Q: What are the two sequences?

A: The target is the ribonuclease VapC from Actinomycetes: MTYLLDTNVISELRKSSRVANPSVRAWVAARRPSELYLSVITVMEIEIGIGRVERRDSVQGKRLRSWLEDEVLDVFAGRILDLDLASARRAAQSHVPDPRPERDTMIAATASEHGMTVVTRNTKDFSQLGVPTIDPWTS

The starting design is a 71-residue minibinder: MKKNKKKLKQIYSMLVFYYRLMEDAPKPILDYYKELVEKAKEIYENGGDPEALEELLEEVEKEYDKIKENQ

Predicted starting complex, target first:
């Protein structure tokens, strides 16, 4: 079983073990590292957030940049999935008849194309996108 | 070679990430993984073969699975 981690899961894991939600930590710890993946869209969301912080607080921005560069990208090297043509076409189908948040559709389509479960606190965001979801805060 | 050092850093970072997730494990298990991380650090700092670190990561995953199955 392989899992595609949403931004809120990765953000929780950045926190110290004293602060991080214990259910999330336990859930991730029960998976083999080789089963955990990110979408390139999740990396983009992290980059956007870091860029916003860097504009208003350079010290905190540098800390977050170091976390991305020295931890996230290294830990998930080889397991960050691109948005390929098949995934992009699947994501587009989710916008008809009703427009959806674009990032969620791209993440869901990536998970579907790879047979993965989306791991997120916000399972409602994915409920109509046809992918399995797990909420590690309540599992 | 820069390519080897980058690959060593990635594998070492994975082992450290995995060890951190195990902070609440029983002490003999925690001590075992701490020893593996220290071996990995030595290989990484001395520019060793990435395959040696990959073997350590595989060992961690196997032992971790055994411990989880017994709990």
């Amino acid at each position: 079983m392989t899992y595609l981690l949403d931004t809120n899961v990765i953000s929780e894991l950045r926190k110290s073990s004293r602060v991080a939600n214990p259910s999330v930590r336990a859930w991730v710890a029960a998976r083999r590292p080789s089963e955990l993946y990110l979408s390139v869209i999740t990396v983009m969301e992290i980059e956007i957030g870091i860029g916003r912080v860097e504009r208003r607080d350079s010290v905190q921005g540098k800390r977050l940049r170091s976390w991305l560069e020295d931890e996230v990208l290294d830990v998930f090297a080889g397991r960050i999935l691109d948005l390929d043509l098949a995934s992009a076409r699947r994501a587009a189908q989710s916008h008809v008849p009703d427009p959806r948040p674009e990032r969620d559709t791209m993440i869901a389509a990536t998970a579907s194309e790879h047979g993965m479960t989306v791991v997120t606190r916000n399972t409602k965001d994915f409920s109509q996108l046809g992918v399995p979801t797990i909420d590690p805060w309540t599992s | 070679m820069k390519k080897n050092k980058k690959k060593l850093k990635q594998i070492y970072s994975m082992l450290v990430f995995y060890y951190r997730l195990m902070e609440d494990a029983p002490k003999p298990i925690l001590d075992y993984y701490k020893e593996l991380v220290e071996k990995a650090k030595e290989i990484y700092e001395n520019g060793g073969d990435p395959e040696a670190l990959e073997e350590l990561l595989e060992e961690v995953e196997k032992e971790y699975d055994k411990i989880k199955e017994n709990q």

Q: Where do they meet?

A: The target offers a hydrophobic patch of L13, V28, A29, P33 and V75, bordered by basic R25, R31 and R32 and acidic D70, E71 and D74. The binder covers the patch with M14, F17, Y18 and L21 from helix 1, while its helix 3 lies along the target's A29 to P33. Structures and effects on binding here are all computed, reflecting a prediction model's assessment of the interface rather than measurement.

Q: What happens with M14A and F17L in the binder?

A: The predicted effect is strongly negative. In helix 1, M14 rests on the target's P33 and V75, and F17 on V75; the mutant cannot be placed reliably. Shrinking both probably leaves the patch underfilled, though their shares cannot be separated.

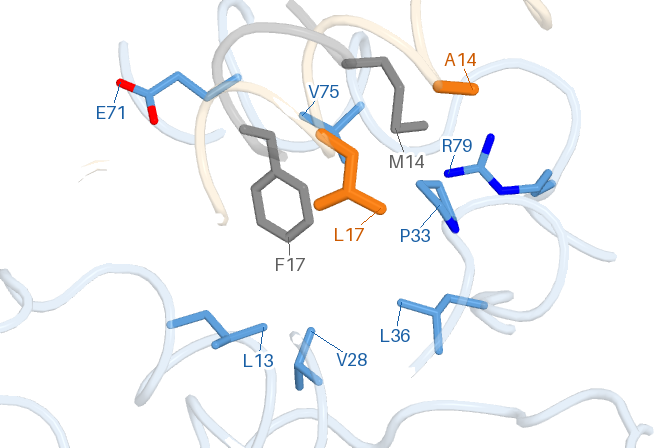
M14A and F17L near the target's L13, P33 and V75, with old side chains gray, new ones orange and target residues blue. Here and below, any dashes link polar atoms that lie close in one sampled model; the description keeps to bonds found in a majority of the models.

Q: And M14Y with L21A?

A: This pair also has a large negative predicted effect, with no dependable pose. Tyrosine may be too bulky beside the target's P33 and V75, and alanine too short to replace leucine against its V28 and A29. Either could be responsible.

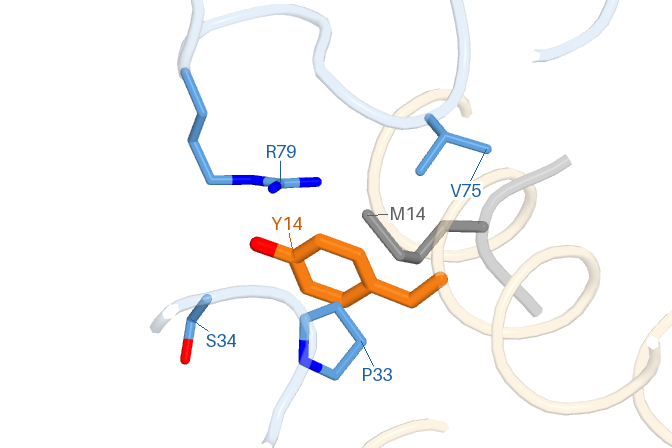
M14Y near the target's P33, V75 and R79.

Q: How about S13A with M14L?

A: The predicted effect is strongly positive, making this the best design so far. The binder's A13, like the serine, only grazes the target's D70, D74 and V75, and L14 keeps the P33 contact. The binder's F17 now reaches the target's L13 and V28, and Y18 hydrogen-bonds to the R31 backbone. Both new residues favor helices and may seat helix 1 better, but neither can be credited alone.

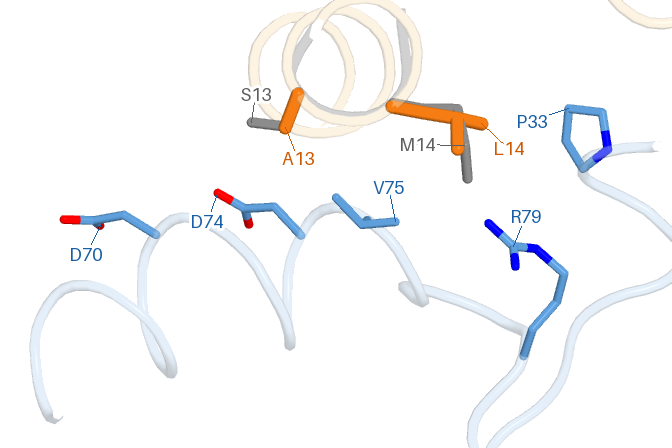
S13A and M14L beside the target's P33, D74 and V75.

Q: What does R20->Y do?

A: Its predicted effect is neutral, so it is not kept. At the end of helix 1, the binder loses a salt bridge to the target's E71. Tyrosine instead lies against the target's L13, S16, S17 and R25 and hydrogen-bonds to the L13 and K15 backbones, apparently an even trade.

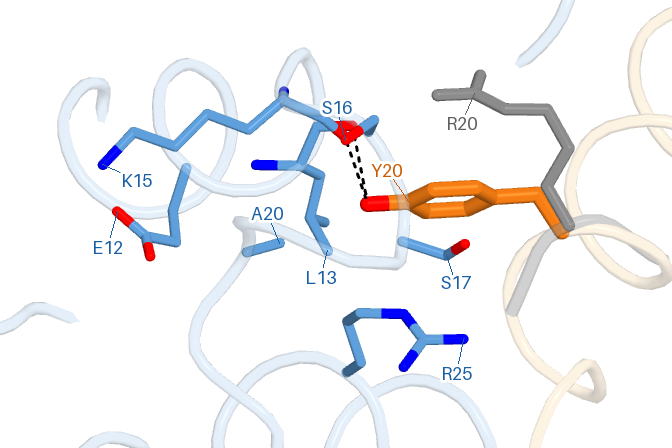
R20Y among the target's L13, K15, S16, S17 and R25.

Q: What about E23->G, in the loop after helix 1?

A: The predicted effect is negative. Glutamate touches and hydrogen-bonds to the target's S17, whereas glycine merely brushes R25. Losing that polar anchor, and perhaps loosening the loop, could explain it.

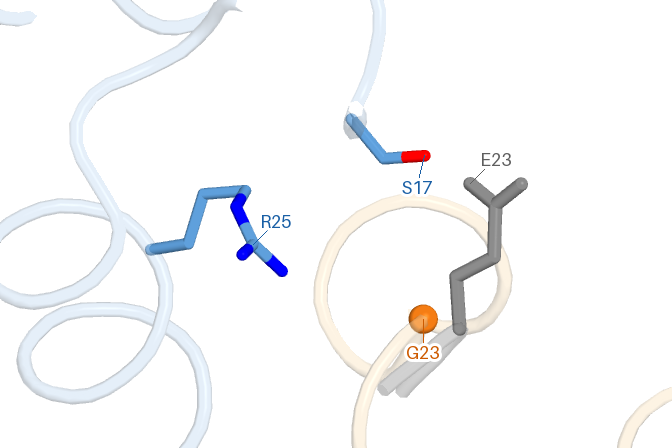
E23G near the target's S17 and R25.

Q: And R20F together with M22F?

A: The predicted effect is heavily negative, and the pose becomes uncertain. The binder's R20 pairs with the target's E71, and its loop residue M22 touches A29. Two rigid rings may be hard to fit, but since position 20 tolerates tyrosine, aromatic bulk there is not a sufficient explanation.

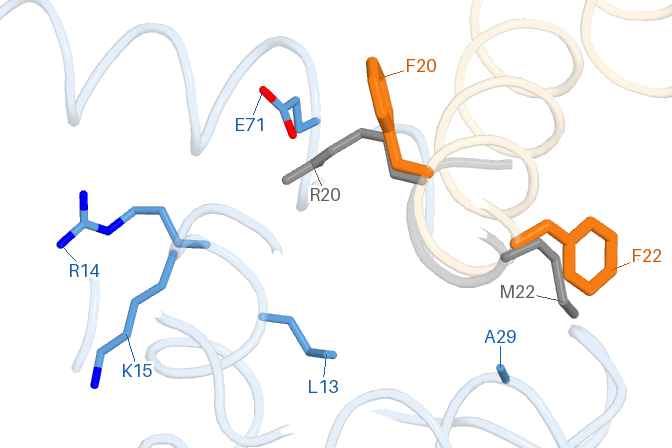
R20F and M22F near the target's K15, A29 and E71.

Q: What comes of Y64->F in helix 3?

A: A positive predicted effect, and it joins the best design so far. Phenylalanine keeps the contacts with the target's A30, R31 and R32 and adds A29. Without its hydroxyl, the ring may settle more easily against this stretch.

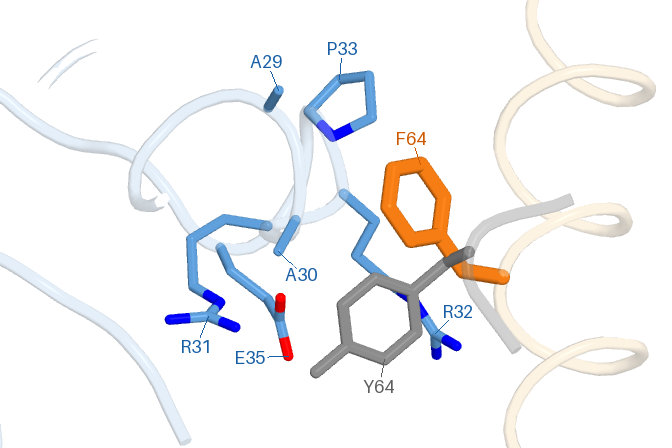
Y64F along the target's A29 to P33.

Q: And E61->M, one turn earlier?

A: The predicted effect is negative. The binder's E61 forms a salt bridge with the target's R32, hydrogen-bonds to S34 and touches P33. Methionine retains only packing on R32, suggesting that the polar contacts matter.

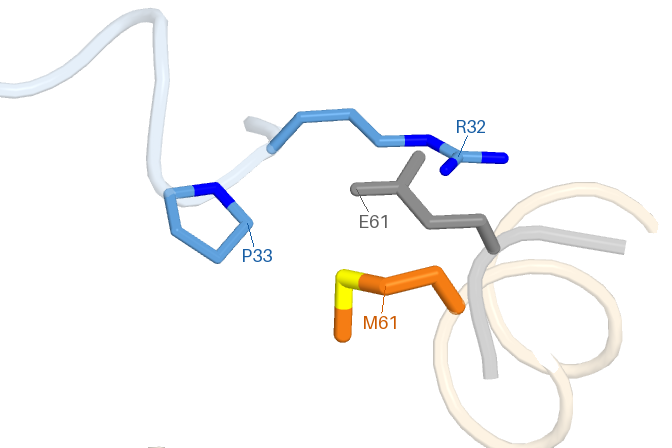
E61M by the target's R32 and P33, with the old binder laid onto the new pose.

Q: How does R20->K fare?

A: The predicted effect is neutral, and arginine stays. Lysine preserves both the salt bridge to the target's E71 and the backbone hydrogen bond to R25, so either positive side chain seems to serve in this design.

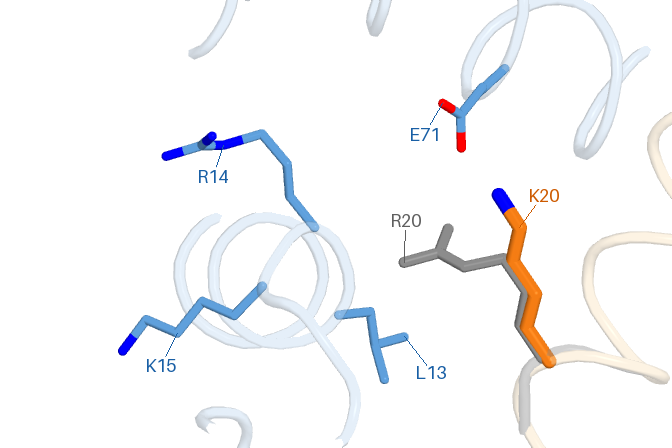
R20K near the target's L13, K15 and E71.

Q: What about V60->I in helix 3?

A: Here the predicted effect is negative. Valine sits against the target's P33, while isoleucine, though larger, makes no lasting target contact. The extra carbon may disturb the local fit, but the contacts do not show how.

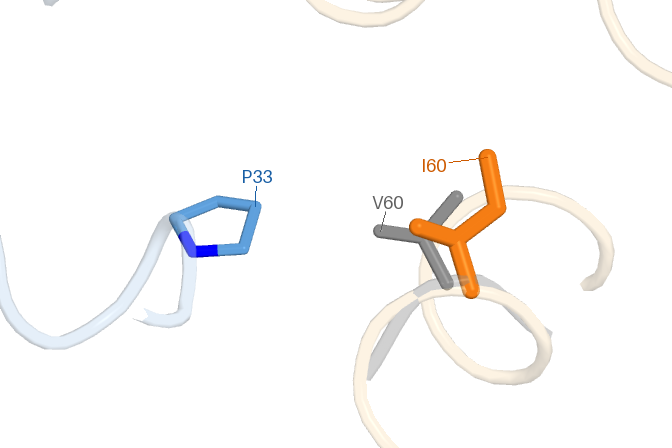
V60I near the target's P33.

Q: And R20A with E61F?

A: Together they have a negative predicted effect. Alanine gives up the salt bridge to the target's E71. Phenylalanine still touches the target's R32 and P33, but cannot pair with R32's charge or hydrogen-bond to S34. Both losses could contribute.

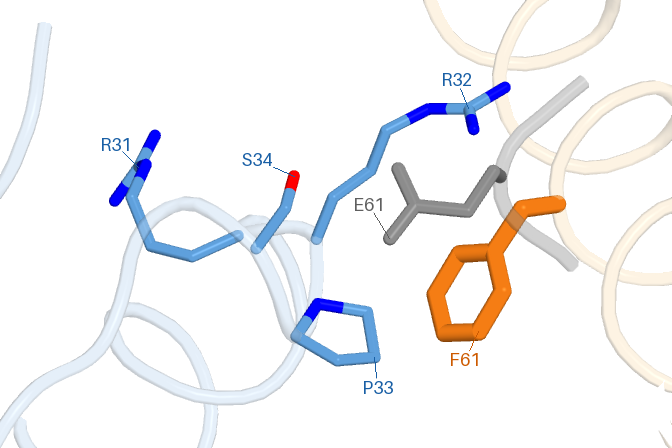
E61F beside the target's R32, P33 and S34.

Q: What happens with E23K and F64D?

A: The predicted effect is negative for this pair. Lysine touches the target's S17 without hydrogen-bonding to it. Aspartate contacts the target's R32 and P33, but abandons the ring's packing on A29, A30 and R31. An acid near arginines evidently does not offset the combined losses.

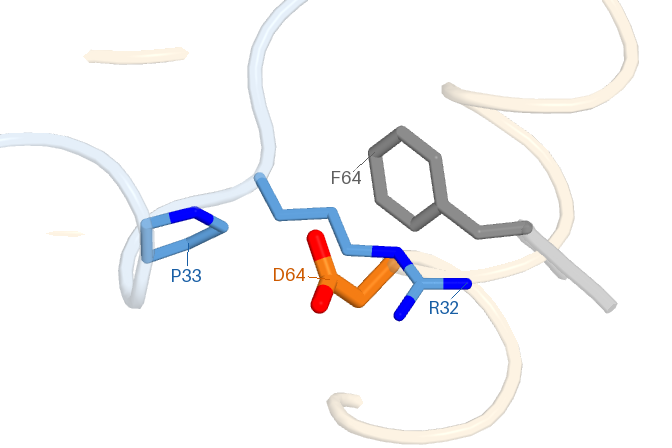
F64D by the target's R32 and P33, with the old binder laid onto the new pose.

Q: And E61->Q?

A: This mutation's predicted effect is negative too. Glutamine touches only the target's P33, losing the R32 salt bridge and the S34 hydrogen bonds. It has nearly glutamate's shape, so charge is probably what counts, consistent with the methionine and phenylalanine mutants.

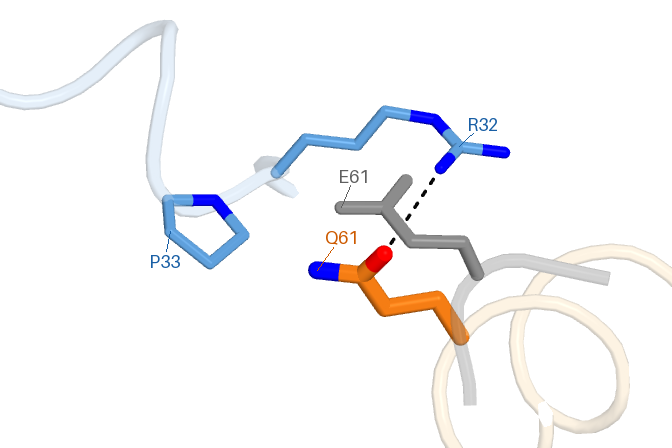
E61Q by the target's R32 and P33, with the old binder laid onto the new pose.

Q: How about A13G with D65S?

A: The predicted effect is sharply negative, with no trustworthy pose. The binder's A13 hardly contacts the target, but glycine could destabilize helix 1. Serine removes a salt bridge from helix 3 to the target's R32. Which matters more is unresolved.

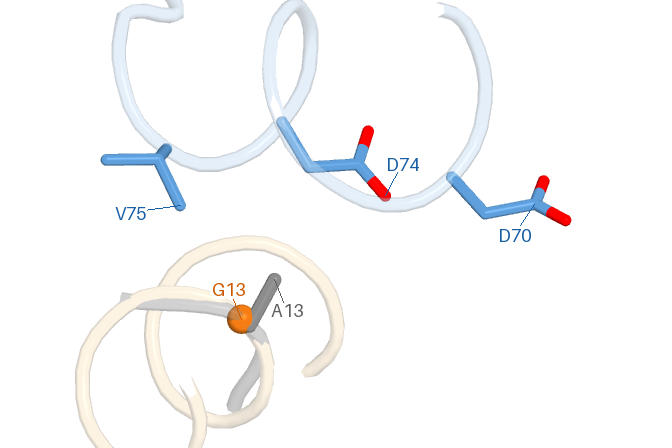
A13G near the target's D70, D74 and V75.

Q: What does D65->E do?

A: Its predicted effect is positive, and the mutant becomes the best design so far. Oddly, glutamate only skims the target's R32, where aspartate makes a salt bridge, and the binder's K9 loses its bridges to D70 and D74. Meanwhile, the binder's Y18 gains packing on the target's A29, R20 a hydrogen bond to the K15 backbone, and E23 a salt bridge to R25. The benefit may come from this shift, or from glutamate's greater helix preference.

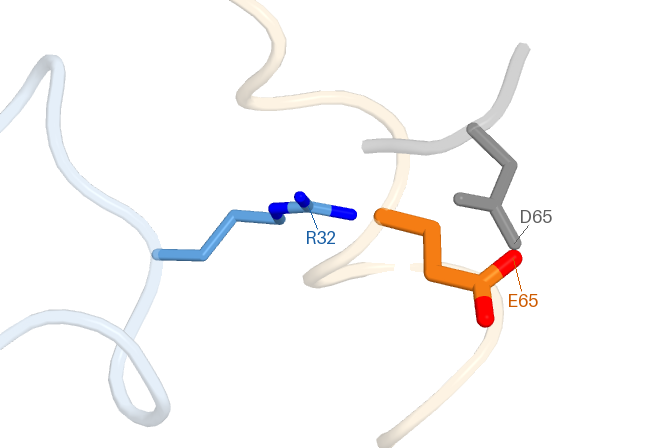
D65E near the target's R32, with the old binder laid onto the new pose.

Q: What does R20->K do with E65 in place?

A: Now the predicted effect is strongly negative. Lysine keeps the salt bridge to the target's E71 but loses the hydrogen bonds to K15 and R25, and helix 3 sheds contacts with A30, R31 and P33. Arginine's branched tip may matter more in this arrangement. A swap that is neutral in one design need not be in another.

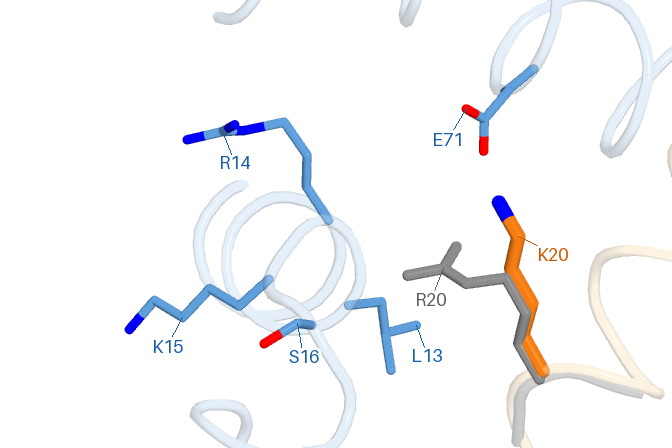
R20K near the target's K15, S16 and E71.

Q: And R20K combined with K68R?

A: Again there is a large negative predicted effect. K20 retains only its backbone hydrogen bond to the target's R25. In the binder's tail, R68 gains a salt bridge to the target's E35 but lies near the like charges of R31 and R32. R20K is very costly alone, so K68R cannot be singled out, though it offers no rescue.

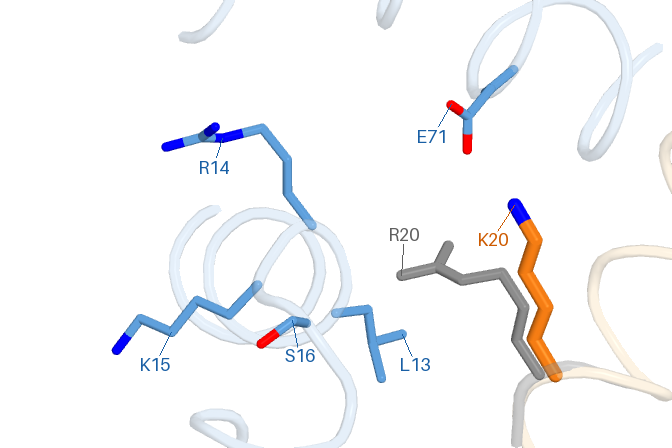
R20K beside the target's L13, K15 and E71.

Q: What about E69->A in that tail?

A: The predicted effect is neutral, so glutamate remains. It has no stable target contact, and alanine scarcely reaches the target's R32. The binder's R20 also loses its bond to the target's K15 while E65 gains a bridge to R32, so that hydrogen bond alone seems not to be decisive.

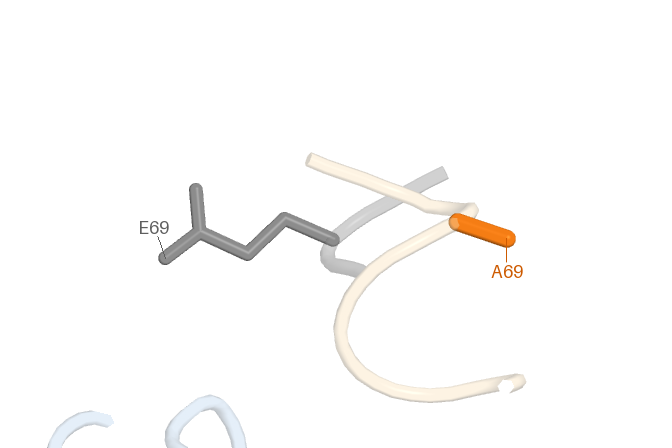
E69A, with the old binder laid onto the new pose and no target residue close enough to draw.

Q: And N70->Q?

A: The predicted effect is negligible, and it is not adopted. Neither amide makes a persistent target contact from the tail. The binder's E65 picks up a salt bridge to the target's R32, with no evident benefit.

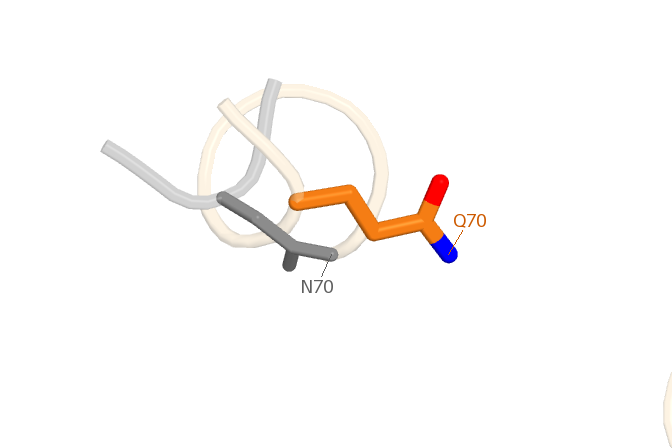
N70Q, with no target residue close enough to draw.

Q: Which design is best overall?

A: The one carrying S13A, M14L, Y64F and D65E, with a confidently modelled interface and a large positive predicted effect relative to the start: MKKNKKKLKQIYALLVFYYRLMEDAPKPILDYYKELVEKAKEIYENGGDPEALEELLEEVEKEFEKIKENQ

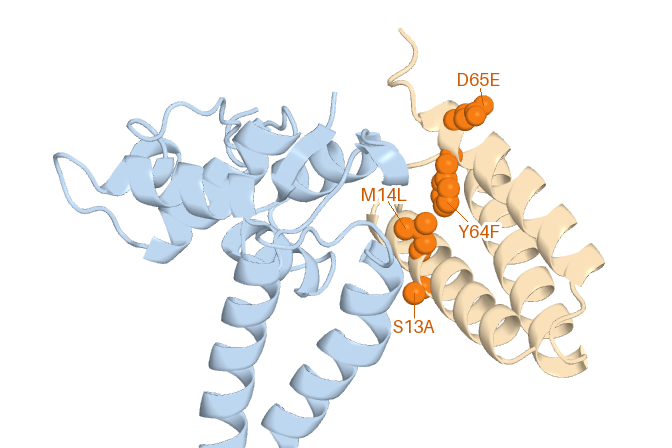
The final complex, with the target pale blue, the binder pale orange and side chains that differ from the start as orange spheres.

Q: What does this target want from a binder?

A: The predictions favor a closely fitted hydrophobic face on helix 1: L14 on the target's P33 and V75, F17 on L13, V28 and V75, Y18 on A29 and P33, and L21 on R25, V28 and A29, with a small alanine at binder position 13. Around it, they favor the binder's arginine 20 pairing with the target's E71, and glutamate 23 reaching S17 and R25. On helix 3 they prefer valine at 60, phenylalanine at 64 and glutamates at 61 and 65, near the target's R32 and P33.

They argue against removing the charge at binder position 61, enlarging V60, putting glycine at 23, or using lysine at 20 alongside E65. Shrinking the hydrophobic face or putting glycine in helix 1 also looks risky, though that evidence comes from paired mutations. The swaps at binder positions 69 and 70 make little predicted difference.